The target is the enamine deaminase RidA from Actinomycetota.

Target sequence: MAKRRQVIDVPGVRHGTAPIPMGIRIGNMVYSSGVHGMDPESGQVPEDPARQVELVFQHMRTIVENAGGTTDDIAMVIFNLTDDAHRPLVHAEWIKMFPHDDDRPARNTHIMPLGMGMIIHVLMTAVLE

Starting 63-residue minibinder: DKAFEQFAKDFAELAEKLKKEYGLTDKQVKTFLYYARAQGAKTDEEFIAAGKTWIKILKNGPD

Backbone model:
Amino acid sequence: MAKRRQVIDVPGVRHGTAPIPMGIRIGNMVYSSGVHGMDPESGQVPEDPARQVELVFQHMRTIVENAGGTTDDIAMVIFNLTDDAHRPLVHAEWIKMFPHDDDRPARNTHIMPLGMGMIIHVLMTAVLE
Amino acid sequence: DKAFEQFAKDFAELAEKLKKEYGLTDKQVKTFLYYARAQGAKTDEEFIAAGKTWIKILKNGPD
């Protein structure tokens, strides 16, 4: 039987040695694991929270594009932040990626501790054509 | 990062005013400074506008 899950990579970004893909595609559905702000060049999470947020959005785009879609196919994003004070950074990147106020994904934000210097990670779902 | 430290120094007085006006913690002020720099604030007017936007977003509450 053919393999159902297609693994979606973000080159240079991983969950350490954990056996977790950055994302998967089954049929027209895409699911990410925790997308964090790792710099693919250094393999490190920057101290600058604006850089972490920027990288998270970059990696979301990479996941959906490597799955065969575009950011128009993103259906829902769940943001996990260590502090609500980071939310304006998220808002700034959000309106850049989704500039039309009648054409944005579903969104939700939770506040929780994160490890490894993260101030943010996200879960993303996309529906491809 | 030396660019962030210079930005924080350049806007220290305005950041302190924002801190007092809205009762911010030092951690929140540092987060705001990163936000304002990321928005490209270069003048006092731009920095103040970034502060108003940042506060407005936070007052709307978490989604």

The site on the target comprises Asp83 and the helix that follows it through Ala92, a patch around Asp48 and Pro49, and the strand from Arg107 to Thr109. All structures and effects described here are computed predictions, not measurements. Each trial makes one or two swaps in the best binder so far, called the reference.

## Trial 1

Thr31Ile changes a helix 2 residue resting on target Ala85, and Lys59Arg changes one with no steady target contact. With both swaps, the target is predicted to find the binder a tighter partner, and the pair is kept. Ile31 touches target Asp83, Ala85 and His86, while Arg59 stays unengaged. Broader packing plausibly helps, although neither swap is tested alone.

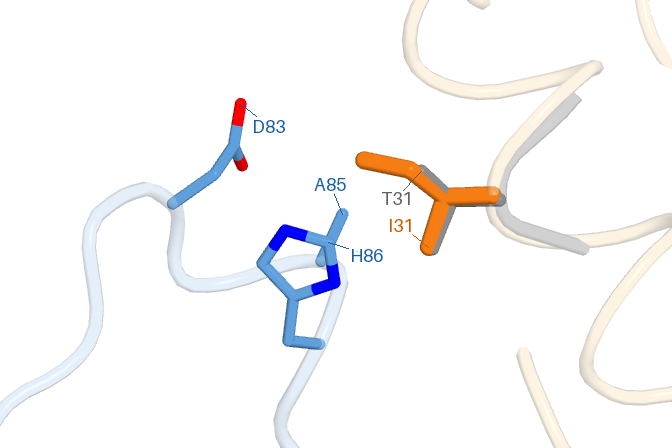
Thr31Ile beside target Asp83, Ala85 and His86, with the old side chain gray, the new one orange and target residues blue. Dashes in these pictures mark polar contacts in a single prediction; the text follows the consensus of the predictions, so the two can differ.

## Trial 2

Leu58Gln and Gly61Gln replace residues that make backbone hydrogen bonds to target Arg87; the leucine also lies against target Arg87 and Pro88. In this variant, the predicted interaction weakens, and the reference stands. No reliable binding arrangement emerges, so contacts cannot explain the loss.

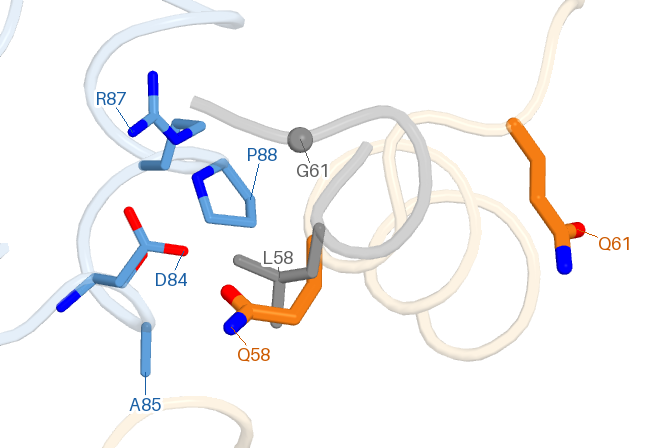
Leu58Gln and Gly61Gln with target Asp84, Ala85, Arg87 and Pro88.

## Trial 3

Arg37Lys alters a residue grazing target Asp48, and Leu58Arg replaces the leucine against target Arg87 and Pro88. The prediction is a probable loss in affinity, and neither is kept. The binder's placement is uncertain, but this trial and the previous one hint that position 58 prefers a nonpolar side chain.

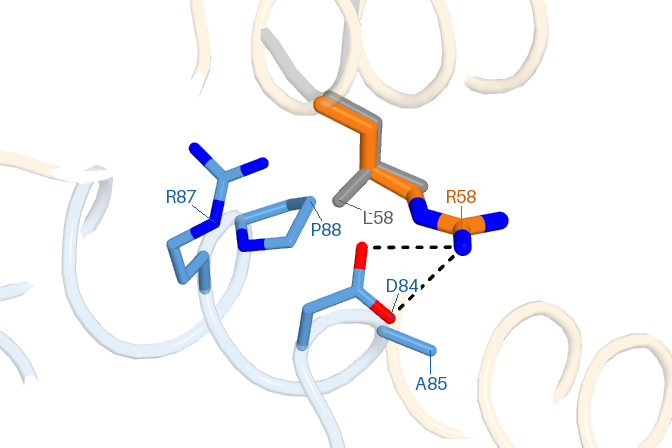
Leu58Arg with target Asp84, Ala85, Arg87 and Pro88.

## Trial 4

Ile57Glu replaces a residue that touches target Pro88 and His91 and makes a backbone hydrogen bond to target Arg87. The target is expected to find this binder an essentially unchanged partner, so isoleucine stays. Glu57 makes the same contacts, suggesting that its methylene groups can stand in for isoleucine.

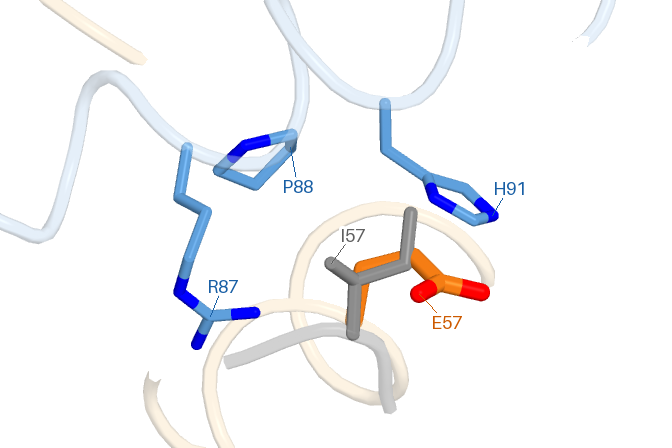
Ile57Glu with target Arg87, Pro88 and His91.

## Trial 5

Trp54Tyr changes the helix 3 aromatic residue lying on target Ala85 and Pro88. In this variant, the modelled interaction strengthens, and Tyr54 enters the reference. Its ring still meets target Pro88, and it hydrogen-bonds to the backbone of target Ala85, which likely anchors the helix more precisely.

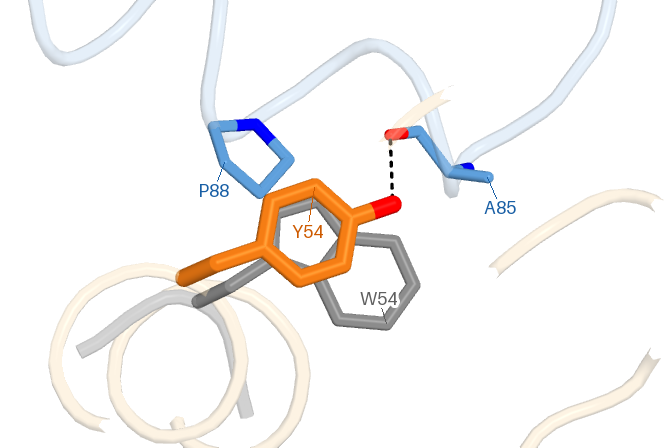
Trp54Tyr with target Ala85 and Pro88.

## Trial 6

Gly61Asp adds an acid in the binder's tail, where glycine makes a backbone hydrogen bond to target Arg87. The computed affinity shows probably no real difference, and the reference stands. Asp61 keeps that bond and gains no contact.

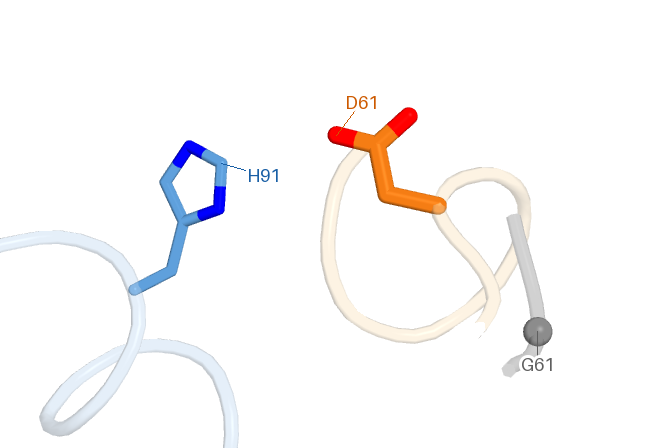
Gly61Asp near target His91, with the old binder laid onto the new pose.

## Trial 7

Ile31Glu replaces a residue now touching target Ala85, His86 and Leu89, while Ile57Val shortens one against target Pro88 and His91. The target is predicted to find this binder a much looser partner, and both swaps are dropped. No dependable pose results. A carboxylate at position 31 may suit neither the nonpolar contacts nor nearby target Asp83, though the valine could also contribute.

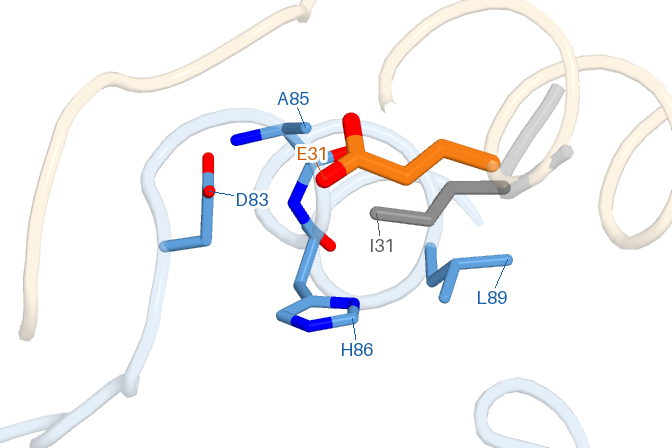
Ile31Glu laid onto the earlier design's pose, with target Asp83, Ala85, His86 and Leu89.

## Trial 8

Tyr34Leu removes a ring lying on target Asp48 and Pro49, and Asp63Glu lengthens the terminal residue, which forms a salt bridge with target Arg107. In this variant, the predicted interaction weakens greatly, and the reference stands. The complex is too uncertain to show which swap is responsible.

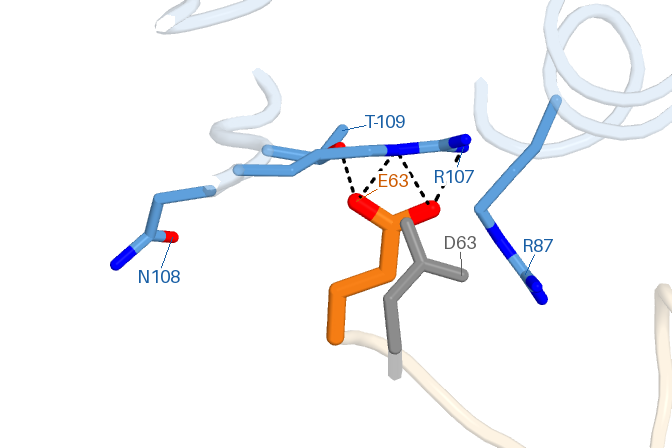
Asp63Glu with target Arg87, Arg107, Asn108 and Thr109.

## Trial 9

Phe47Leu and Ile55Val shrink two helix 3 residues that lack steady target contacts. The prediction is a probable gain in affinity, and both are carried forward. Neither new residue engages the target, so the contacts leave the gain unexplained.

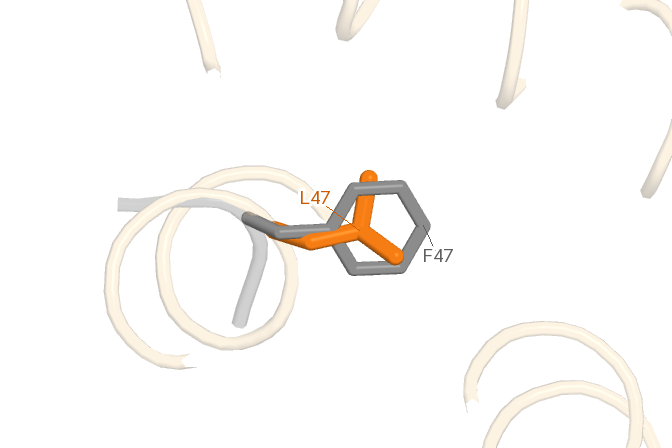
Phe47Leu, with no target residue close enough to be drawn.

## Trial 10

Gly61Asp returns, now with Pro62Phe. The glycine makes a backbone hydrogen bond to target Arg87, and the proline brushes target Asp84, Arg87 and Thr109. The target is expected to find this binder a tighter partner, and it becomes the reference.

Asp61 forms salt bridges with target Arg87 and Arg107, while binder Asp63 gains a bridge to target Arg87 and a hydrogen bond to the target's Thr109 backbone. Phe62 only skims target Arg87. Since Gly61Asp alone makes little difference on an earlier reference, replacing proline may free the tail to present its acids to the arginines.

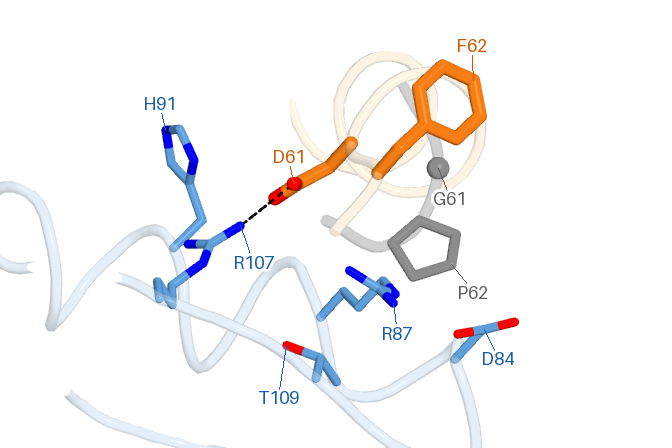
Gly61Asp and Pro62Phe with target Asp84, Arg87, His91, Arg107 and Thr109.

## Trial 11

Tyr54Trp restores tryptophan beside target Ala85 and Pro88. Asp63Ser replaces the acid that pairs with target Arg87 and Arg107 and bonds to target Asn108 and Thr109. In this variant, the modelled interaction weakens sharply, and both swaps are discarded. Trp54 lacks tyrosine's hydrogen bond, and Ser63 makes only a backbone bond to target Thr109. Both losses probably matter.

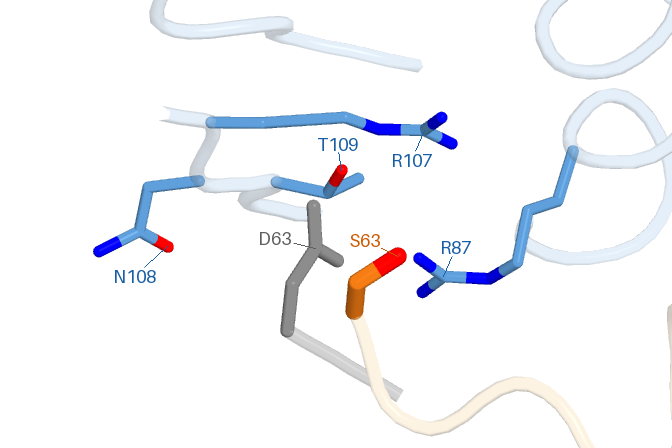
Asp63Ser with target Arg87, Arg107, Asn108 and Thr109.

## Trial 12

Asp63Asn turns the acid bridging both target arginines into a similarly sized amide. The computed result is a probable loss in affinity, so aspartate stays. Asn63 still hydrogen-bonds to the target strand, but the salt bridges at this position disappear, as does that between binder Asp61 and target Arg87. Hydrogen bonds apparently cannot replace a well-placed charge.

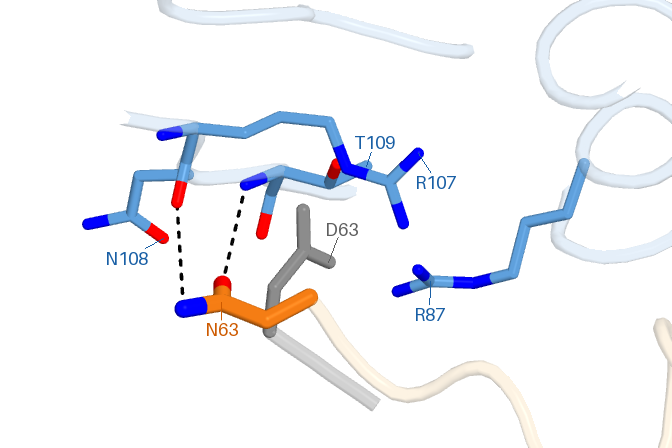
Asp63Asn with target Arg87, Arg107, Asn108 and Thr109.

## Trial 13

Tyr34Arg replaces the ring on target Asp48 and Pro49, and Tyr35Phe removes a hydroxyl from the ring on target Pro88 and Leu89. The target is predicted to find this binder a far looser partner, and the reference stands. Both positions keep their neighbours, and Arg34 adds a salt bridge to target Asp48, but binder Asp61 loses its bridge to target Arg87. The new ion pair seems insufficient to offset what the swaps cost together.

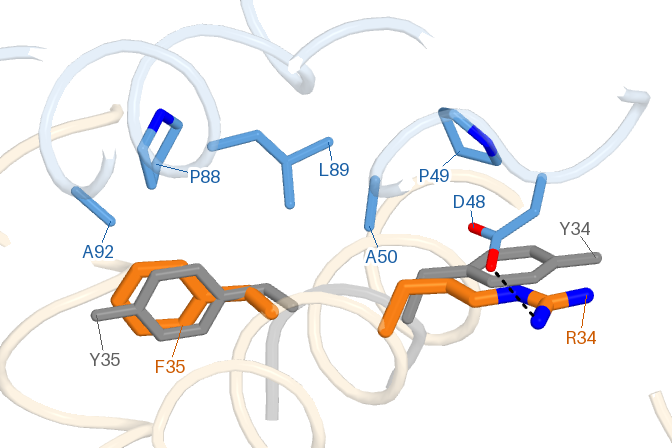
Tyr34Arg and Tyr35Phe with target Asp48, Pro49, Pro88 and Leu89.

## Trial 14

Asp63Glu, now alone, lengthens the acid held by the target's two arginines and strand. In this variant, the predicted interaction is much weaker, and the swap is dropped. Glu63 still engages target Arg107 and Thr109 but loses target Arg87 and Asn108, and binder Asp61 no longer bridges to target Arg107. With charge conserved, the extra methylene probably upsets the tail's geometry.

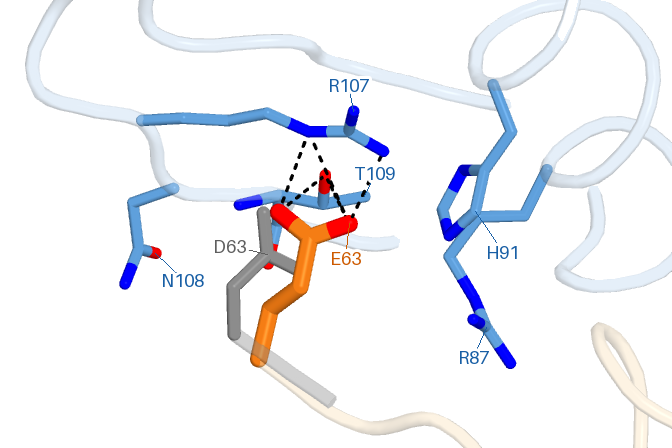
Asp63Glu with target Arg87, His91, Arg107, Asn108 and Thr109.

## Trial 15

Asp61Tyr and Asp63Asn neutralize both side chains paired with target Arg87 and Arg107. The prediction is a probable loss in affinity, and neither is adopted. Tyr61 merely grazes target Asp84 and Arg87, and Asn63 hydrogen-bonds to that arginine. The missing salt bridges are the likely cause.

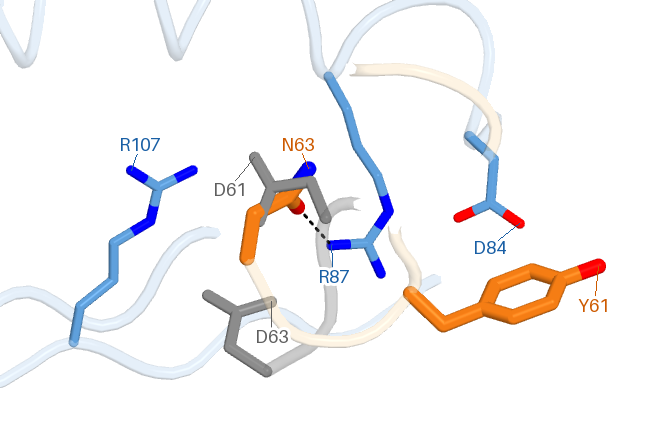
Asp61Tyr and Asp63Asn with target Asp84, Arg87 and Arg107, the old binder laid onto the new pose.

## Trial 16

Tyr34Lys puts a flexible cation in place of the ring on target Asp48 and Pro49. The target is expected to find this binder a much looser partner, so tyrosine stays. Lys34 touches both residues and forms a salt bridge with target Asp48, while binder Asp61 again loses its bridge to target Arg87. A flat ring against proline seems more valuable here than complementary charge.

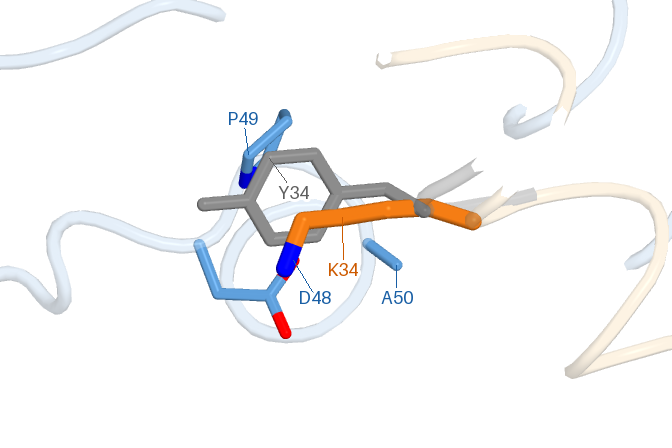
Tyr34Lys with target Asp48, Pro49 and Ala50.

## Final design and target preferences

The best design is that of trial 10, predicted to bind far better than the start. It carries Thr31Ile, Phe47Leu, Trp54Tyr, Ile55Val, Lys59Arg, Gly61Asp and Pro62Phe.

Final sequence: DKAFEQFAKDFAELAEKLKKEYGLTDKQVKIFLYYARAQGAKTDEELIAAGKTYVKILRNDFD

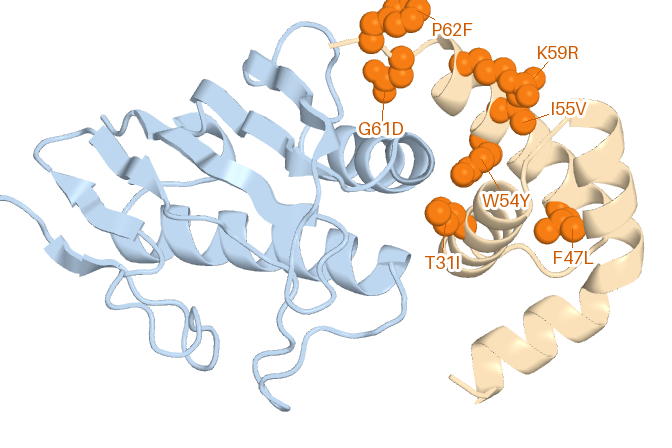
The final complex, with the target pale blue, the binder pale orange and side chains that differ from the start as orange spheres.

The predictions favor a binder that covers the target helix around Ala85 and Pro88 with nonpolar and aromatic side chains, here Ile31, Tyr35 and Tyr54, the last also bonding to the target backbone. Binder Leu58 and Ile57 flank this patch, and position 57 tolerates glutamate. Binder Lys27 pairs with target Asp83, though no trial tests it. Tyrosine is favored at binder position 34, against target Asp48 and Pro49. In the tail, aspartates at 61 and 63, alongside Phe62, engage target Arg87 and Arg107, and position 63 appears to need both negative charge and short reach.

The clearest things to avoid in the binder are lengthening or neutralizing Asp63 and trading the Tyr34 ring for a cation. Paired swaps also argue, less firmly, against an acid at 31 and polar or charged side chains at 58.